Q: The target is a (2Fe-2S)-binding protein from Pseudomonadota: MPEKTYICRVDEIETGSAFIAKIRSLSVGVFRIGDSFHALLNVCPHRGAPLCEGPQCGTTAPVEEAQFIYHRENEIVRCAWHGWEFDIKSGAALVDPSVRARTFPVTVEAGSIYVTA

The starting design is this minibinder: MSEKDKEFSRKILLLIRELHNEGYSAKQIVKILKKLLKSPEDVENLIMYYLFVEDEPFTTKQEDMIEEVLKLLSKEYGIEGFYKRMFQ

Computed backbone of the complex, before any changes:
Amino acid sequence: MPEKTYICRVDEIETGSAFIAKIRSLSVGVFRIGDSFHALLNVCPHRGAPLCEGPQCGTTAPVEEAQFIYHRENEIVRCAWHGWEFDIKSGAALVDPSVRARTFPVTVEAGSIYVTA
Amino acid sequence: MSEKDKEFSRKILLLIRELHNEGYSAKQIVKILKKLLKSPEDVENLIMYYLFVEDEPFTTKQEDMIEEVLKLLSKEYGIEGFYKRMFQ
Repeated sequence: MPEKTYICRVDEIETGSAFIAKIRSLSVGVFRIGDSFHALLNVCPHRGAPLCEGPQCGTTAPVEEAQFIYHRENEIVRCAWHGWEFDIKSGAALVDPSVRARTFPVTVEAGSIYVTA
Repeated sequence: MSEKDKEFSRKILLLIRELHNEGYSAKQIVKILKKLLKSPEDVENLIMYYLFVEDEPFTTKQEDMIEEVLKLLSKEYGIEGFYKRMFQ
């Protein structure tokens, strides 16, 4: 079991951008969504782009009569190279959930954020 | 990755752990692994497996060794560009 690594304080991460850190040789992005924190490997499983440095957004869902709604703002990160969108909480690609960005456990202790990678 | 490639990559990672635990250096492990890894693709598969698939509870020291071995293998097999992209 690898040791957890201190990343930063909770007030150093804002929703809408990832905090990028190195853990050994790994580049890891930590995201804030409301009161929760999530970590992804900063490598897109598609072609190796720096995933966590891509824009964060929501997604659209179909409703009746070929209409769409926009929801889940800041829950999705988009790979800048080929536009694949990933659910930040689960790592799953929206278009094909069998393709996953690598996730890591995040723990928060007394306002300090740790990642186990 | 095929299931066959995943199983092969898993066995290689477990071998790295065992040799590390027996006191082998990264360079000695690479020398042994060159007898088992037949192509640059094998090393690419190993890196992809380590980053995205493996779920073994390696210790931090074992993770450090694996990552050093992957770096050296990437150099030996001429795929340093791939390594750099994946471990940026």

A: All structures and binding changes here come from computer prediction, with nothing measured in the lab.

Q: What happens when the binder takes E54G, E67Q and F87G?

A: They are predicted to diminish binding sharply. Originally, binder E54 and E67 form salt bridges with target R102 and R24, respectively, and F87 rests against target S25 and L26. The changes remove both charges and the ring, and the complex becomes too uncertain to apportion blame.

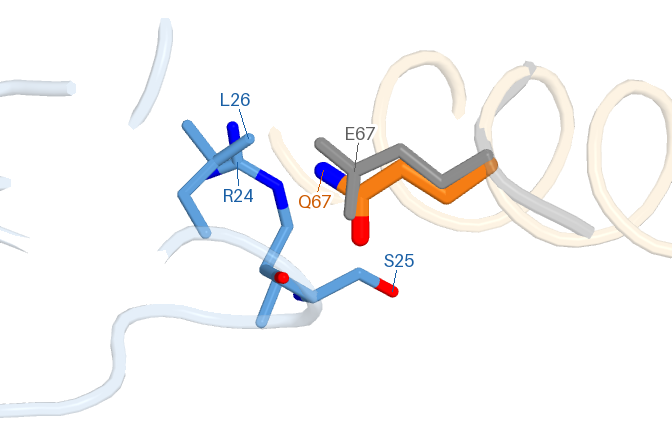
E67Q overlaid on the reference pose near R24, S25 and L26, with the old side chain gray, the new orange and target residues blue. These views use one predicted model apiece and draw its polar contacts as dashes; the text counts only contacts that most of the models share.

Q: What about E63R, E67R and M86L?

A: This design is far inferior by the score. Both glutamates pair with target R24 in the reference; the arginines lose those salt bridges, and R63 puts like charge beside R24, probably repelling it. L86 meets target V43 and G48, but the binder shifts, and its L51 leaves target L41.

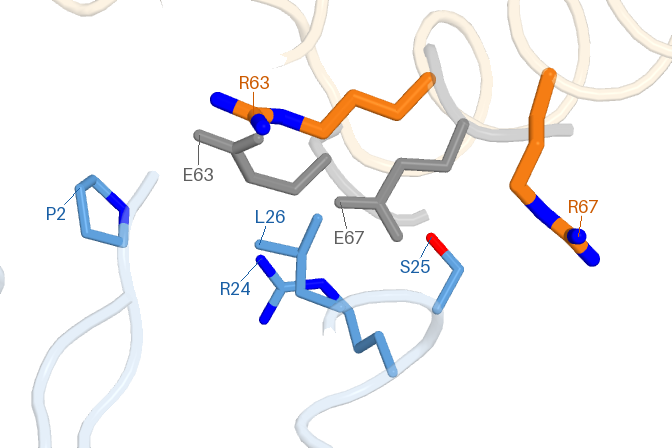
E63R and E67R near target P2, R24, S25 and L26.

Q: And T60S, D64E and R85Y?

A: The combination is predicted to be strongly deleterious, for reasons the contacts leave unclear. S60 keeps the hydrogen bond to target E3's backbone, and E64 still lies against target R24. Like the arginine before it, Y85 bonds to target R47's backbone, and it adds bonds to G48 and A49.

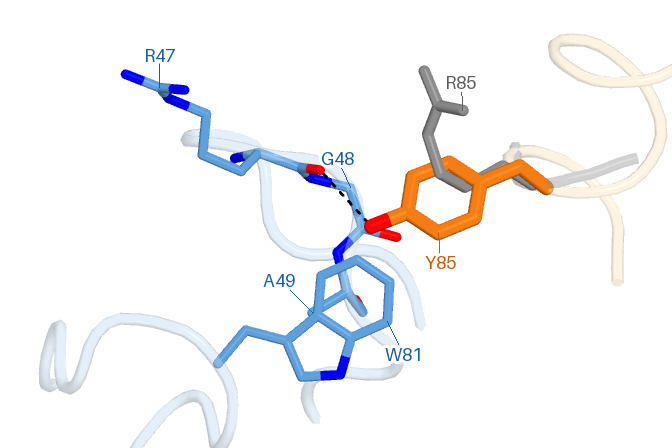
R85Y beside target R47, G48, A49 and W81.

Q: How do F52E, F87W and Q88F fare?

A: They greatly diminish predicted binding, leaving no reliable placement. Binder F52 normally covers target L41, V43, P45 and R102, a largely nonpolar patch that may resent glutamate. However, the ring at 87 also grows, and position 88 loses a polar side chain beside target N42 and P50.

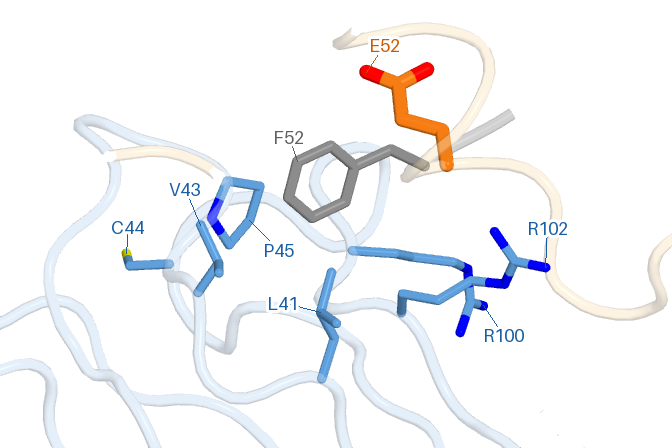
F52E overlaid on the reference pose near target L41, V43, P45 and R102.

Q: What follows from Y50E, P57V and Y83S?

A: By the score, a much inferior design, with an uncertain pose. In the reference, binder Y50 and P57 make backbone hydrogen bonds to target R102 and M1, while Y83 only grazes target S25. Losing two aromatics and a rigid proline might disturb the binder's own shape.

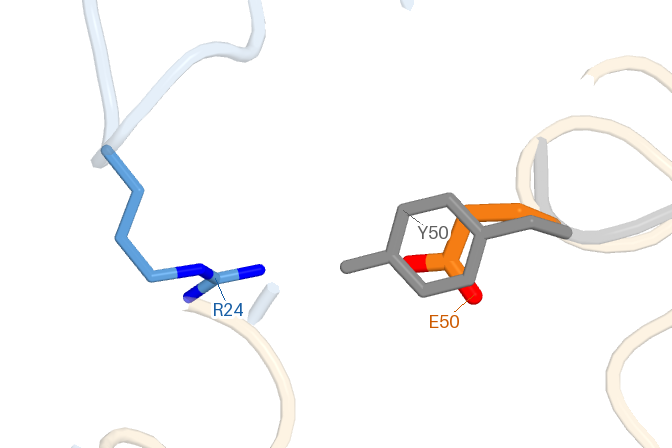
Y50E overlaid on the reference pose near target R24.

Q: What does M86L do alone?

A: It is predicted to be highly deleterious. Binder M86, in the fifth helix, leans on target V43, and with leucine the complex cannot be modelled reliably. Both are hydrophobic, so methionine's flexible, unbranched shape may be what fits.

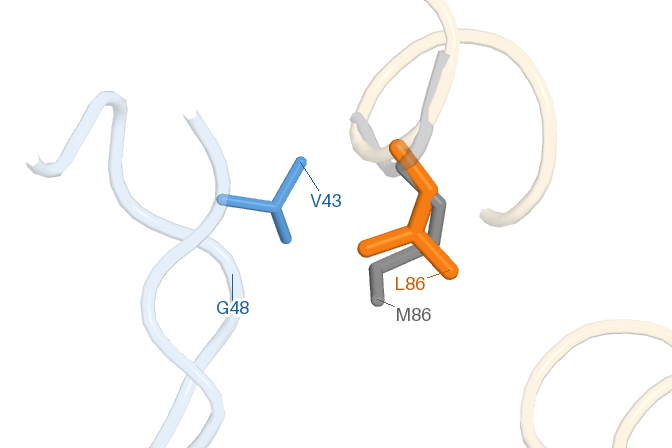
M86L near target V43 and G48.

Q: And next door, F87S?

A: Predicted binding is much diminished, and the pose becomes doubtful. Binder F87 lays its ring on target S25 and L26 while its backbone bonds to K22. Small, polar serine presumably cannot cover that surface.

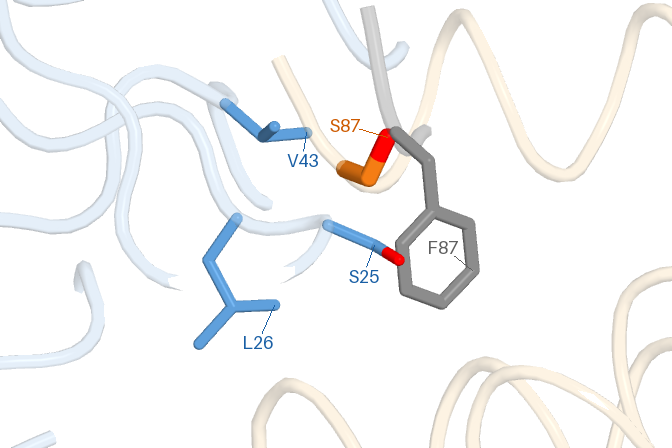
F87S overlaid on the reference pose near target S25, L26 and V43.

Q: How about L51V, in the third helix?

A: It is markedly inferior by the score. Binder L51 nestles against target L41, its backbone bonding to R102. Valine gives no dependable pose; it is shorter and less suited to helices, and either could matter.

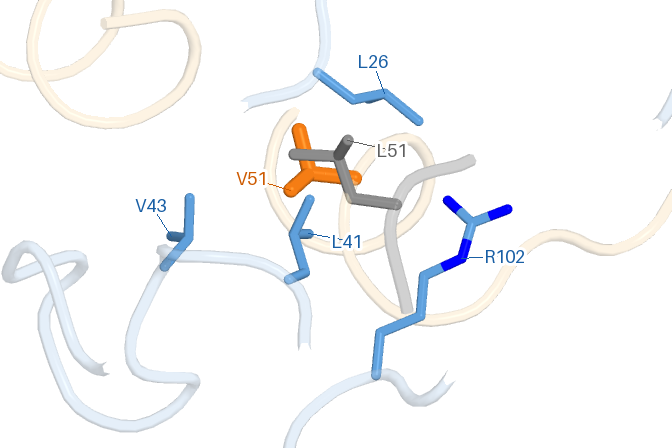
L51V among target L26, L41, V43 and R102.

Q: What comes of E54K, T59S and D64E?

A: Together they are predicted to boost binding, and this design becomes the reference. The contacts do not explain why. K54 replaces a salt bridge to target R102 with like charge, and binder P57 loses its backbone bond to target M1. S59 merely brushes M1, and E64 stays against target R24. No single change can take the credit.

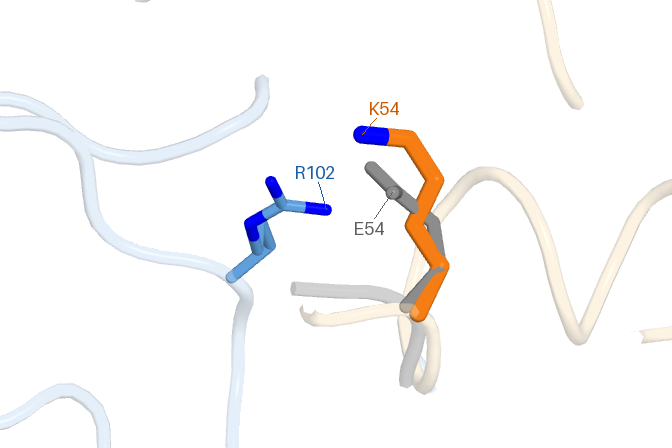
E54K beside target R102.

Q: With those carried forward, what does S59A do?

A: It is predicted to diminish binding severely, with no trustworthy pose. Binder S59 hardly reaches target M1, so direct contact explains little. A hydroxyl, which the original threonine also has, may stabilize the loop entering the fourth helix.

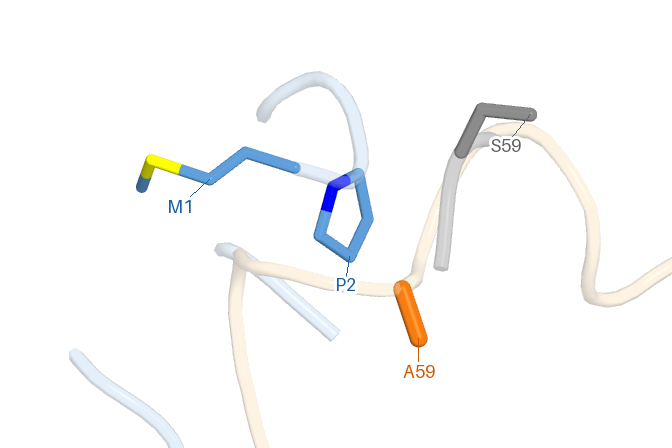
S59A overlaid on the reference pose near target M1 and P2.

Q: And D5E, in the first helix?

A: It is predicted to be about neutral. Neither residue makes lasting contact with the target, and the charge is unchanged. The reference keeps D5.

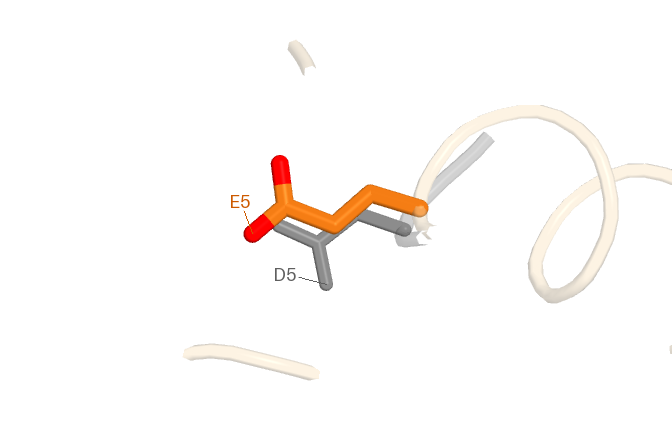
D5E, with no target residue close enough to draw.

Q: What is the effect of E67A?

A: The design is far inferior by the score. Binder E67 forms a salt bridge with target R24 and hydrogen bonds with S25's side chain and backbone. Alanine scarcely reaches S25, and binder F87 also loses its bond to target K22. The carboxylate appears to anchor this region.

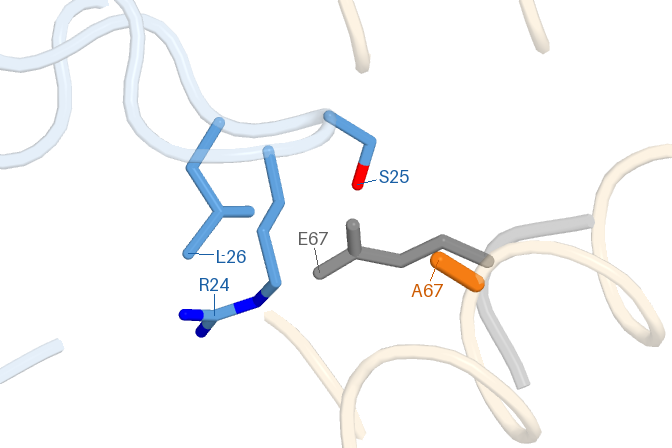
E67A near target R24, S25 and L26.

Q: How does L51F fare?

A: It is predicted to be very deleterious, leaving the binder's placement unresolved. The ring may be too bulky for leucine's spot against target L41. Given the valine result, fit seems to matter beyond hydrophobicity.

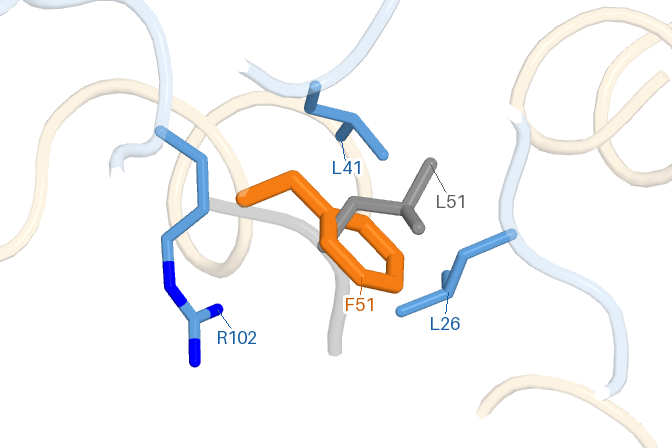
L51F among target L26, L41 and R102.

Q: What about L51V, E64Q and Q88W together?

A: They diminish predicted binding heavily, and no clear pose emerges. Position 64 loses its charge beside target R24, and a large ring replaces the glutamine near target N42 and P50. L51V is damaging alone in the earlier background, so the other two cannot be judged.

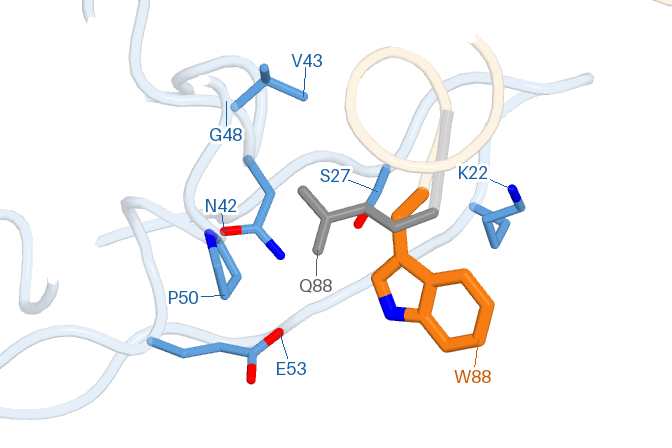
Q88W overlaid on the reference pose near target K22, N42, V43 and P50.

Q: And Y50R?

A: By the score it is greatly inferior, with an unreliable pose. Binder Y50 now only skims target R24, L26 and R102, so contacts say little. Since glutamate here also belongs to an inferior design, the ring may support the binder's own structure.

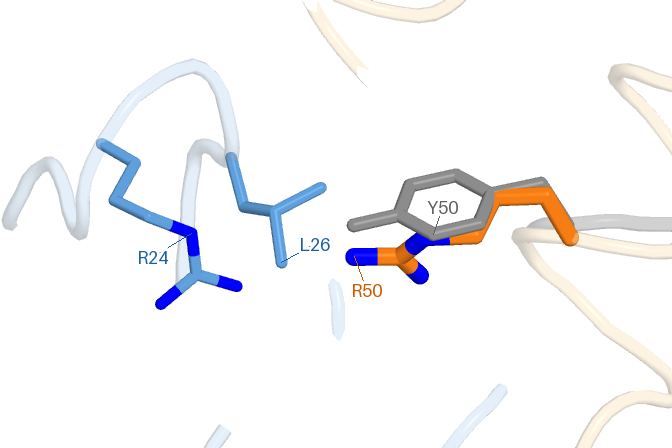
Y50R near target R24 and L26.

Q: What does E63L do?

A: It is predicted to boost binding substantially and becomes the reference. Binder E63 forms a salt bridge with target R24; leucine gives that up but packs against both P2 and R24, and binder K54 gains a backbone bond to target R102. Proline's ring and arginine's hydrocarbon stem plausibly suit a nonpolar partner, while binder E67 still pairs with R24's charge.

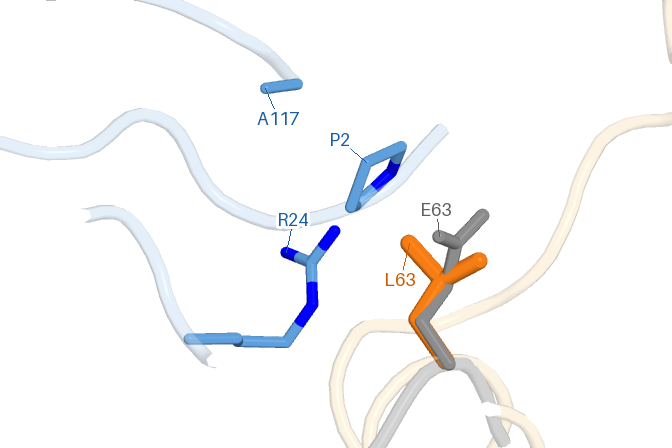
E63L beside target P2, R24 and A117.

Q: Which design is best overall?

A: The one carrying E54K, T59S, E63L and D64E, which is far superior to the start by the score and has a confidently predicted interface: MSEKDKEFSRKILLLIRELHNEGYSAKQIVKILKKLLKSPEDVENLIMYYLFVKDEPFSTKQLEMIEEVLKLLSKEYGIEGFYKRMFQ

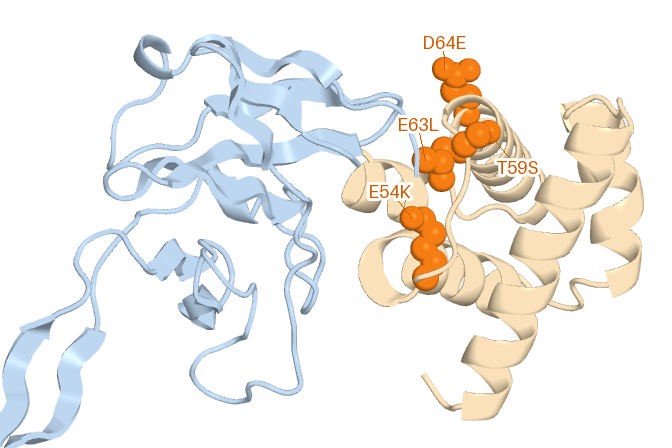
The final complex, with the target pale blue, the binder pale orange and side chains differing from the start as orange spheres.

Q: What does this target want from a binder?

A: The predictions favor well-fitted hydrophobic side chains: L51 and F52 on the target patch around L41, V43 and P45, M86 on V43, and F87 on S25 and L26. Around target R24, they favor leucine at binder position 63, reaching target P2, and glutamate at 67, also bonding to target S25. Binder T60 and R85 bond to the target backbone at E3 and R47, though neither is changed alone, and K54 and E64 are supported only as part of a group.

The predictions argue against resizing L51, branching M86, shrinking F87, removing E67's carboxylate or placing arginines at both 63 and 67. They also favor keeping Y50 and a hydroxyl at 59, despite how little either touches the target.